# Mutating an antibody Fv against a bacterial ABM domain-containing protein

The target is a bacterial ABM domain-containing protein: MGTITIFARMSVEPENVPQVKPLAEEGCRAVRDQPGTLTYDWHYSDEHGTLVVLETYADSAAHIAHMQAEGHGEMMGSLMALIGSIEFYVLGEPTADHAAMLSAVPGAQFYSELANK

The starting Fv, with VH and VL each numbered sequentially: VH: EVKLEESGGGLVQPGGSMKLSCATSGFNIQFFSMDWVRQSPEKGLEWVAEIEPAYLGGATYYAESVKGRFTISRDDSKRRVYLQMNTLRAEDTGIYYCTGIFKSFGSVIYWGQGTLVTVSA VL: DVVMTQTPLSLPVSLGNQASISCRSSQSLVNIFGFNILHWYLQKPGQSPKLLIYKASKRASGVPDRFSGSGSGTDFTLKISRVEAEDLGVYFCSQVNHTPMTFGSGTKLEIK

Modelled complex:
């Protein structure tokens, strides 16, 4: 149907950034084999102590495939051990099964499209 | 580096009390279920108690053999998990492990090294 | 509670031969993401259990590729393609899909 956008914002203490960076790099390498993962961008601000991840998927099936990919669960678990807080915004119209999966993510909030160009 | 380190074990008389502590480093337990598991020659690996993270409701669960005698608790700001053990019995003897589990996205499990509890007259 | 039935309880094997260990659960171990939340551990004498295989088939970091896991739902198998002396010990399966987590009784892998 329509694209699904994920915006995640996580507090990460500066001393943990060296451990987060390899996880981000592994994730970015893995998505090269996922044609339905359209964007997958990780950014960190030393000033804010905050990691931001922006992801765009062709549809719900593409994001489900991303979540089920080899190594993804391990990366997520390792990441969750290194953060202090998480906001996880799901933008678009996920399918019922996809939304059920995403509701298990700490801090998940769902936003329907209001407008686009 | 992730480390879970149990402490507080030792020798105790039947009917006595003991408090175990699990300290974590390199590991924020805030989003993890935390469990105690014990091991004895007689029963092998045996689950003892679990405490859910706050975002899942913070519920506690106990093995039938320890209900009413043991209390699991957590202090996420200190990155510690505790097991208060009261009215100890000989069958509570074993090595007690602290575990951390992120149950979503393929469950990541961390284990401590264990602390020995010996309940003997 | 989910009952984990592990067979055999003792597995004598010649070095270099294949070993196969079965684990059966009383309930499906598939979670809402479609993963089988079944793990295998090796406990060597005098040591704590060490994770070998997680989610039924994924090798933990540093685990040799002679270890493989398979199965889904309620039936799972751990295979060691060529047993080495360092592989000796007690193997446990464990489920963490349902509270409480539960364990198989263990399989002692020993020299034939």

All structures and outcomes here reflect how a computer model sees the interface, and none was measured in a laboratory.

## 1. VL p.Gly34Thr

VL Gly34, in CDR-L1, has no stable contact with the target. With threonine here, predicted affinity is essentially unchanged. The new side chain only grazes target Gln68, probably too lightly to matter, and the starting design remains the best design so far.

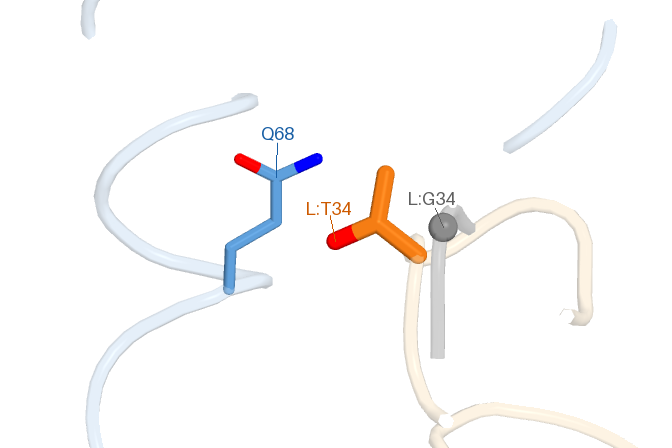
VL p.Gly34Thr beside target Gln68, with the old side chain gray, the new one orange and target residues blue. Here and below, any dashes link polar atoms that lie close in one sampled model; the discussion ignores those that don't recur across predictions.

## 2. VL p.Lys58Asn

VL Lys58, in CDR-L2, rests against target Glu70. The mutant is expected to bind about as well as the starting design, which is retained. The shorter, neutral asparagine hardly reaches Glu70, suggesting that this contact contributes little.

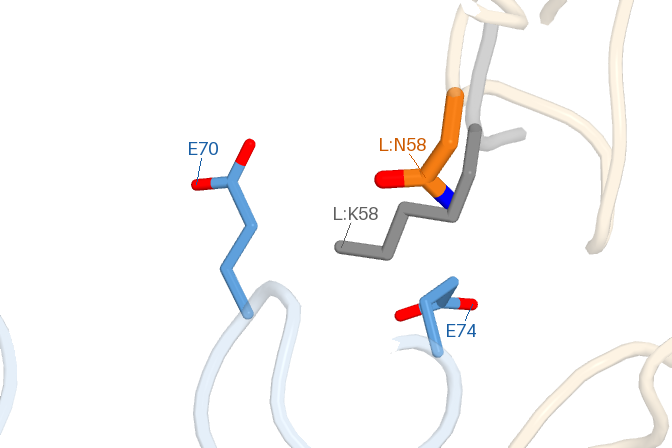
VL p.Lys58Asn with target Glu70 and Glu74.

## 3. VH p.Phe31Leu/VL p.Tyr54Pro

VH Phe31, in CDR-H1, covers target Met80, Ile83, Ser85, Ile86 and Pro106. Framework residue VL Tyr54 lies against target Glu74 and hydrogen-bonds to it.

The pair is predicted to diminish binding sharply and is discarded. Leucine no longer reaches target Ser85 or Pro106, while proline loses Glu74 altogether and may strain the framework. Either mutation could be responsible.

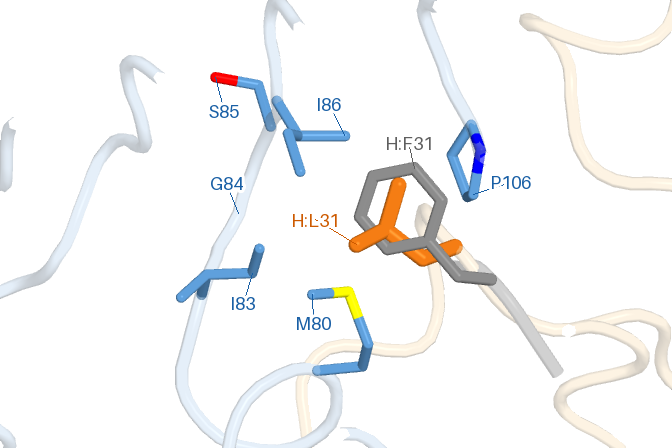
VH p.Phe31Leu with target Met80, Ile83, Gly84, Ser85, Ile86 and Pro106.

## 4. VH p.Phe102Thr/VL p.Lys58Gln

VH Phe102, in CDR-H3, sits against target Gly77, Met80 and Pro106, while VL Lys58 touches target Glu70.

Predicted affinity is far lower, so neither mutation is kept. No reliable bound structure emerges to inspect. Since VL Lys58 was dispensable in mutant 2, the likelier cause is replacing a large ring with a small, polar threonine on a nonpolar patch.

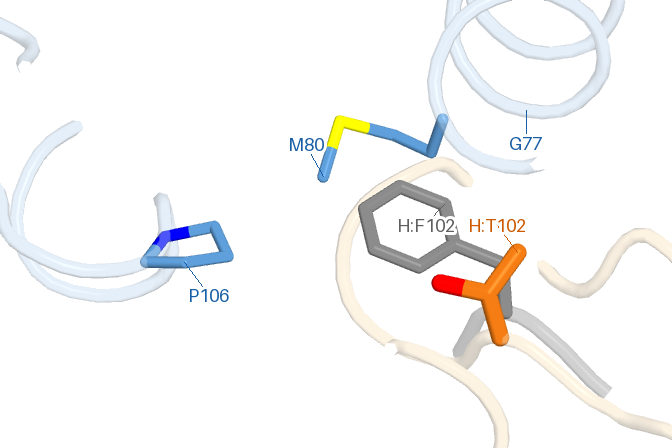
VH p.Phe102Thr with target Gly77, Met80 and Pro106.

## 5. VH p.Phe31Tyr/VH p.Phe102Glu/VL p.Phe35Val

The rings of VH Phe31 and VH Phe102 share target Met80 and Pro106. VL Phe35, in CDR-L1, leans on target Gln68.

This mutant is expected to be a much weaker binder and is set aside. VH Tyr31 keeps most of the old contacts and hydrogen-bonds to the backbone of target Gly84, but VH Glu102 loses Pro106 and VL Val35 loses Gln68. Placing a charge against Met80 is plausibly costly, though the mutations are not separated.

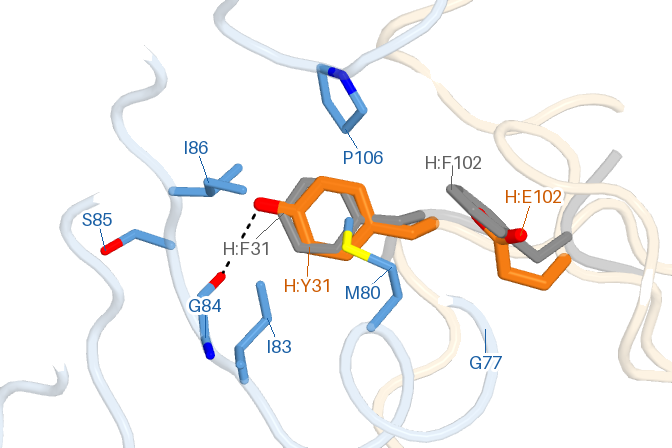
VH p.Phe31Tyr/VH p.Phe102Glu with target Gly77, Met80, Ile83, Gly84, Ser85, Ile86 and Pro106.

## 6. VH p.Phe102Ser/VH p.Phe105Leu/VL p.Ile32Val

Near VH Phe102 on target Met80, VH Phe105 of CDR-H3 contacts target Met67, His72, Gly73, Met76 and Val105. VL Ile32, in CDR-L1, touches target Met101.

Shrinking all three is predicted to diminish binding severely, and the starting design stands. The model cannot place this mutant with confidence. Lost hydrophobic bulk is a reasonable explanation, but no single position can be blamed.

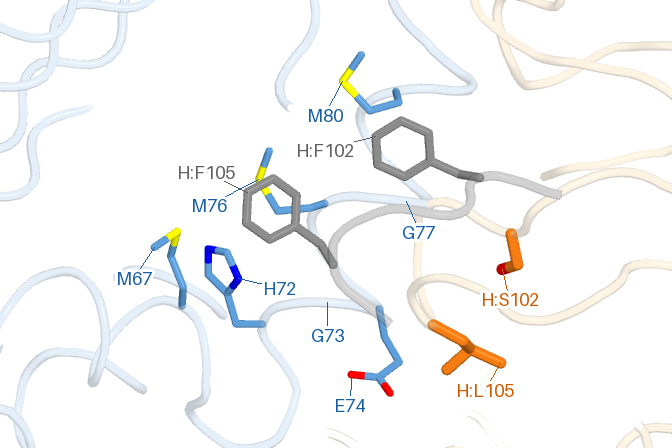
VH p.Phe102Ser/VH p.Phe105Leu overlaid on the earlier design's pose, with target Met67, His72, Gly73, Glu74, Met76, Gly77 and Met80.

## 7. VH p.Phe31Tyr/VL p.Phe35Asp/VL p.Ile37Leu

VH Phe31 covers the patch around target Ile83, and VL Phe35 meets target Gln68. VL Ile37, in CDR-L1, has no lasting target contact.

Predicted affinity stays about level, and nothing is carried forward. VH Tyr31 holds target Met80, Ile83, Ile86 and Pro106, while neither new VL residue engages the target. Tyrosine at VH 31 and loss of the VL 35 ring both seem tolerable, which points to VH Glu102 as the main problem in mutant 5.

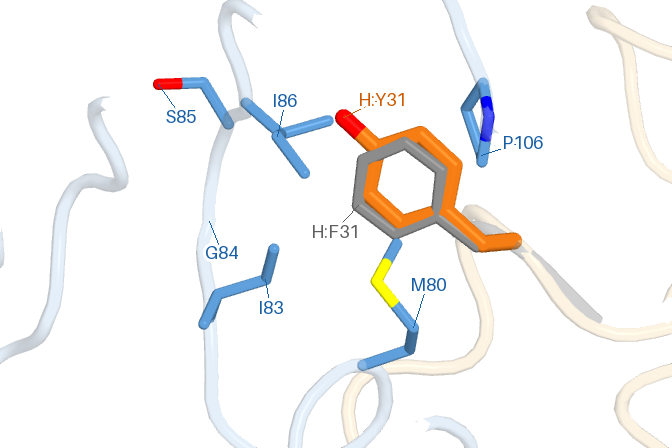
VH p.Phe31Tyr with target Met80, Ile83, Gly84, Ser85, Ile86 and Pro106.

## 8. VL p.Phe35Leu/VL p.Lys58Asn

VL Phe35 and VL Lys58 contact target Gln68 and Glu70, respectively. Changing both is predicted to leave binding much as it was, so the starting design stays. Each replacement merely brushes its partner, further evidence that these contacts are peripheral.

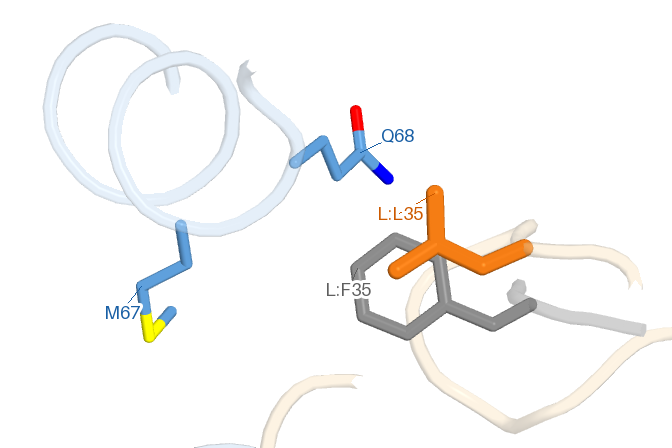
VL p.Phe35Leu with target Met67 and Gln68.

## 9. VH p.Tyr55Ile/VL p.Phe35Ser/VL p.Lys55Phe

VH Tyr55, in CDR-H2, rests on target Pro106, and VL Phe35 on target Gln68. VL Lys55, in CDR-L2, forms a salt bridge with target Glu74.

A much weaker binder is expected, and the mutant is dropped. VH Ile55 still touches Pro106, and VL Ser35 gives up a contact that has seemed expendable. VL Phe55 lies against Glu74 but cannot balance its charge. The lost salt bridge is the leading suspect, although the VH ring may also matter.

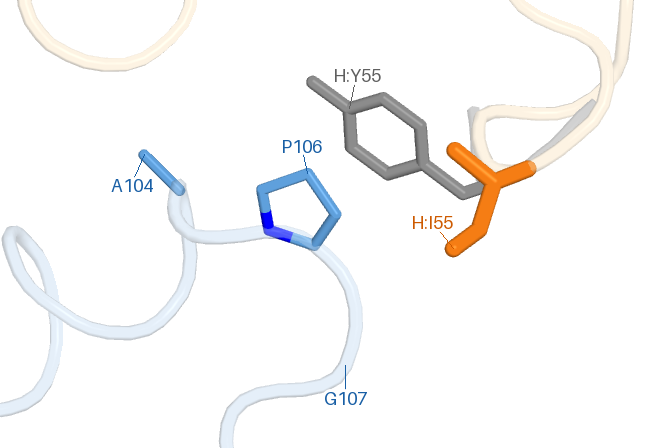
VH p.Tyr55Ile with target Ala104, Pro106 and Gly107.

## 10. VH p.Gln30Lys

VH Gln30, in CDR-H1, only skims Gly84 in a target strand. Lysine is predicted to boost binding, making this the best design so far.

VH Lys30 hydrogen-bonds to the Gly84 backbone. Its long, flexible side chain probably brings a donor within reach of the carbonyl, and with no other mutation present, the gain belongs to this one.

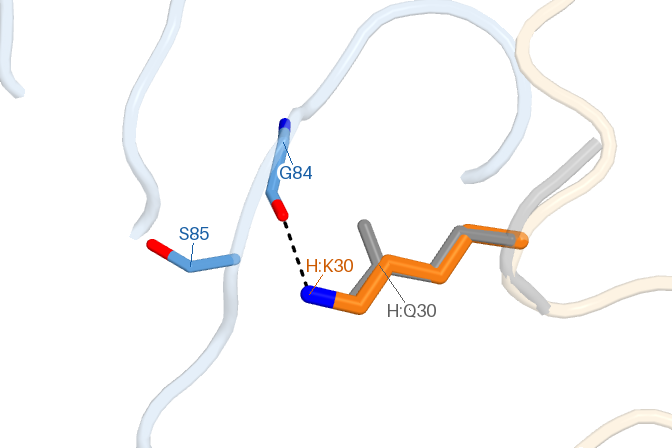
VH p.Gln30Lys with target Gly84 and Ser85.

## 11. VH p.Ser104Pro/VH p.Val108Asn

Both positions lie in CDR-H3. VH Ser104 touches target Ala104 and hydrogen-bonds to its backbone, while VH Val108 sits against target Gly77.

Predicted affinity is higher than for mutant 10, and both mutations join VH Lys30 in the best design so far. VH Asn108 keeps Gly77 and adds a hydrogen bond to target Ser78. VH Pro104 gives up serine's bond and scarcely meets Ala104, but may stiffen the loop in a useful shape. Either or both could supply the gain.

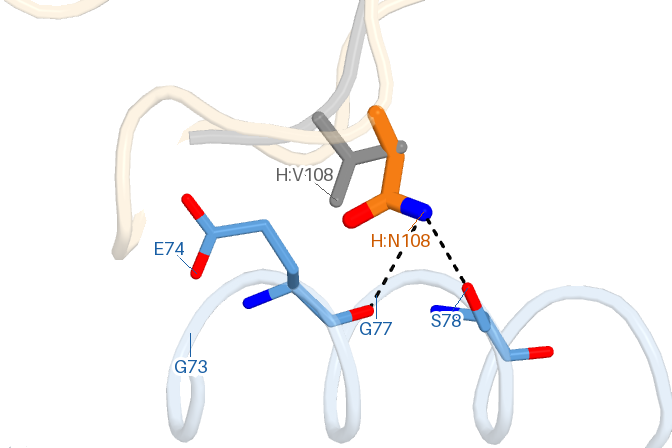
VH p.Val108Asn with target Gly73, Glu74, Gly77 and Ser78.

## 12. VH p.Tyr110Thr/VL p.Ile32Val

VH Tyr110, at the end of CDR-H3, has no steady hold on the target. VL Ile32 now contacts target Ala100 and Met101.

The mutant is expected to be a weaker binder than mutant 11, which is retained. Valine loses Ala100 and hardly touches Met101. VH Thr110 makes no stable contact either, yet the VH Asn108 bond to target Ser78 and the VH Ser107 contact with target Glu74 disappear. The tyrosine may support the loop from behind.

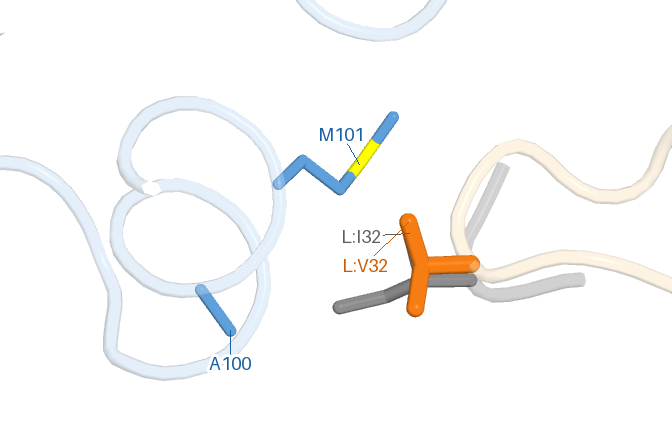
VL p.Ile32Val with target Ala100 and Met101.

## 13. VH p.Phe102Tyr/VH p.Tyr110Thr

VH Phe102 now spans target Met76, Gly77, Met80 and Pro106, while VH Tyr110 stays off the interface.

Together these mutations are predicted to diminish binding, leaving mutant 11 in place. VH Tyr102 retains only Met80 and Pro106, and VL Ile32 slips off target Met101. VH Ser107 and VH Asn108 lose the same interactions as in mutant 12, which casts suspicion on the shared VH p.Tyr110Thr.

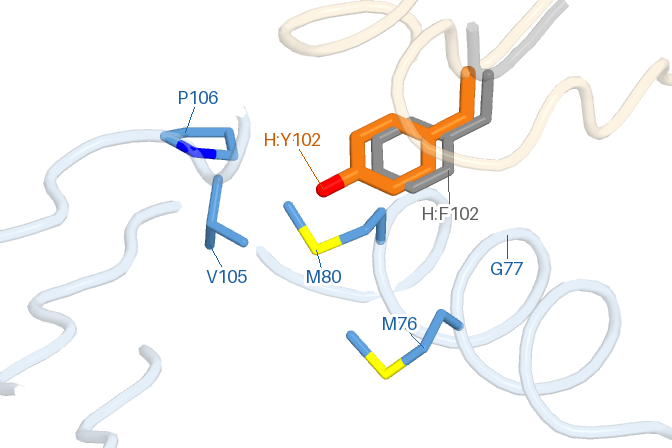
VH p.Phe102Tyr with target Met76, Gly77, Met80, Val105 and Pro106.

## 14. VH p.Phe27Trp/VH p.Gly58Leu/VH p.Phe102Tyr

VH Phe27, in CDR-H1, touches target Ala81, and VH Gly58, in CDR-H2, has no stable partner. VH Phe102 occupies its patch around target Met80.

This mutant is expected to be a stronger binder than mutant 11 and becomes the best design so far. VH Tyr102 holds target Gly77, Met80 and Pro106, while VH Pro104 and VH Phe105 pick up target Val105. VH Trp27 only grazes Ala81, and VH Leu58 makes no steady contact. CDR-H3 may be better seated, but the contacts do not reveal which mutation helps.

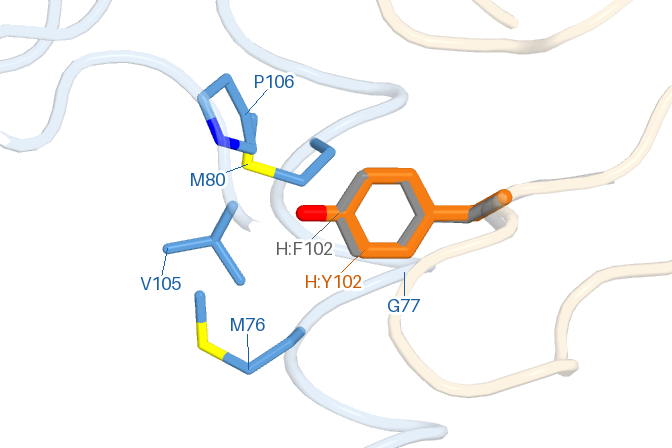
VH p.Phe102Tyr with target Met76, Gly77, Met80, Val105 and Pro106.

## 15. VH p.Asn28Trp

VH Asn28, in CDR-H1, hydrogen-bonds to the backbone of target Ile83, and its own backbone bonds to that of target Ala81.

With tryptophan, predicted affinity is far lower, so mutant 14 stays. The ring lies against target Met80 and Ala81, but both bonds vanish, and VH Phe32, Tyr102 and Ser107 also lose interactions. The bulky side chain seems to shift the binder, and its new packing apparently cannot replace asparagine's precise polar fit.

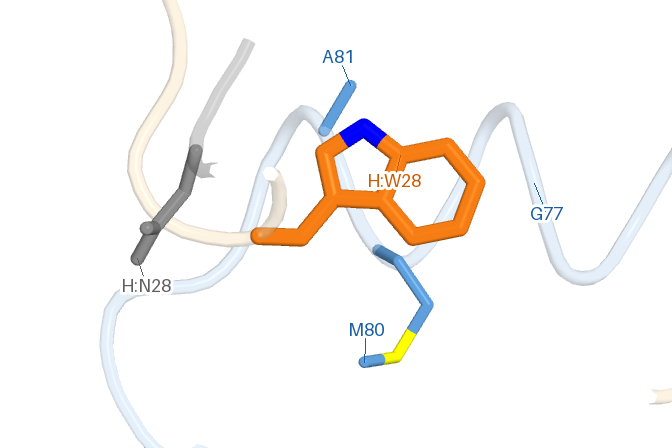
VH p.Asn28Trp with target Gly77, Met80 and Ala81, the old binder superimposed on the new pose.

## 16. VH p.Phe105Tyr/VL p.Phe35Gly

VH Phe105 contacts target His72, Gly73, Met76 and Val105, and VL Phe35 leans on target Gln68.

Binding is predicted to be about the same as for mutant 14, which is kept. VH Tyr105 gains a hydrogen bond to His72 but loses Val105. Glycine leaves Gln68, whose bond to the binder backbone moves from VL Phe33 to VL Ile32. These gains and losses may roughly cancel.

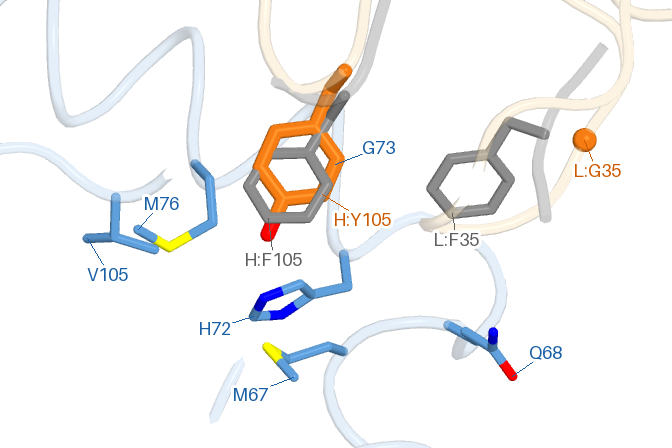
VH p.Phe105Tyr/VL p.Phe35Gly with target Met67, Gln68, His72, Gly73, Met76 and Val105.

## 17. VH p.Phe32Leu/VH p.Tyr102Phe

VH Phe32, in CDR-H1, rests on target Ala81, and VH Tyr102 on target Gly77, Met80 and Pro106.

The pair is predicted to diminish binding and is not adopted. The restored VH Phe102 regains target Met76, but VH Leu32 loses Ala81 and VH Pro104 loses target Val105. Leucine may be too short to do the ring's job, though removing the tyrosine hydroxyl could also contribute.

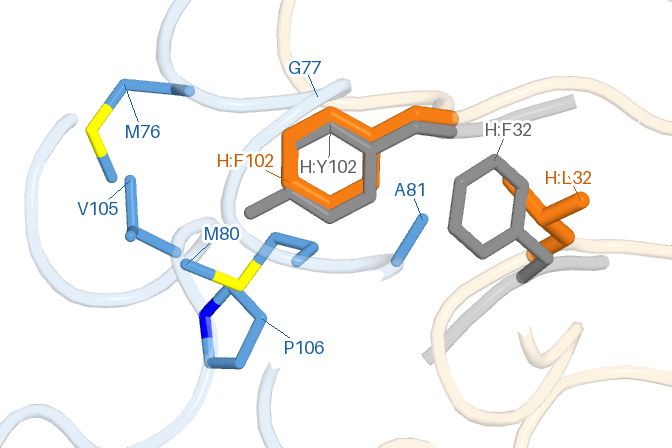
VH p.Phe32Leu/VH p.Tyr102Phe with target Met76, Gly77, Met80, Ala81, Val105 and Pro106.

## The resulting design

The overall best is mutant 14, carrying VH p.Phe27Trp/p.Gln30Lys/p.Gly58Leu/p.Phe102Tyr/p.Ser104Pro/p.Val108Asn with VL unchanged. Its interface is modelled with confidence, and its predicted affinity is far higher than the starting design's.

Its sequence is: VH: EVKLEESGGGLVQPGGSMKLSCATSGWNIKFFSMDWVRQSPEKGLEWVAEIEPAYLGLATYYAESVKGRFTISRDDSKRRVYLQMNTLRAEDTGIYYCTGIYKPFGSNIYWGQGTLVTVSA VL: DVVMTQTPLSLPVSLGNQASISCRSSQSLVNIFGFNILHWYLQKPGQSPKLLIYKASKRASGVPDRFSGSGSGTDFTLKISRVEAEDLGVYFCSQVNHTPMTFGSGTKLEIK

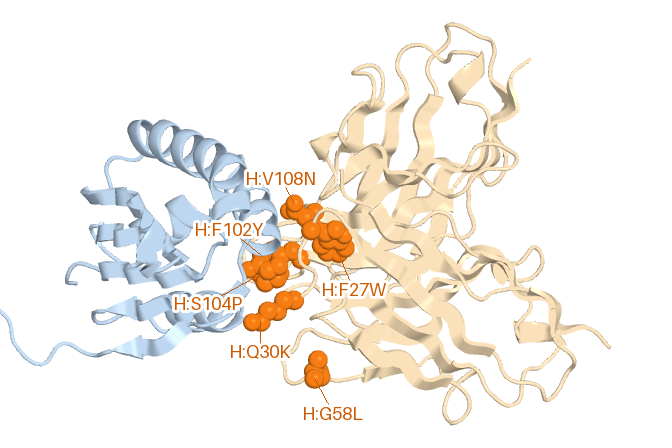
The whole final complex, with the target pale blue, the binder pale orange and side chains that differ from the start as orange spheres.

## What this target wants from a binder

The predictions favor aromatic rings on the target's largely nonpolar surface: phenylalanine or tyrosine at VH 31 and VH 102 around Met80 and Pro106, and at VH 105 against His72, Gly73 and Met76. They also support keeping VH Phe32 on target Ala81 and VL Ile32 on target Met101, although these were only changed in combination.

Around that core, they favor well-placed polar groups. VH Asn28 and VH Lys30 bond to the target backbone at Ala81, Ile83 and Gly84, which is the best-isolated evidence. VH Asn108 reaches target Ser78, and VL Tyr54 and VL Lys55 pair with target Glu74. VL 34, 35 and 58 appear more forgiving.

The predictions argue against tryptophan at VH 28 and, from combined mutations, against small polar or acidic residues at VH 102 and removing the partners of target Glu74. They also discourage trimming VH Tyr110, which may help shape the interface without touching the target.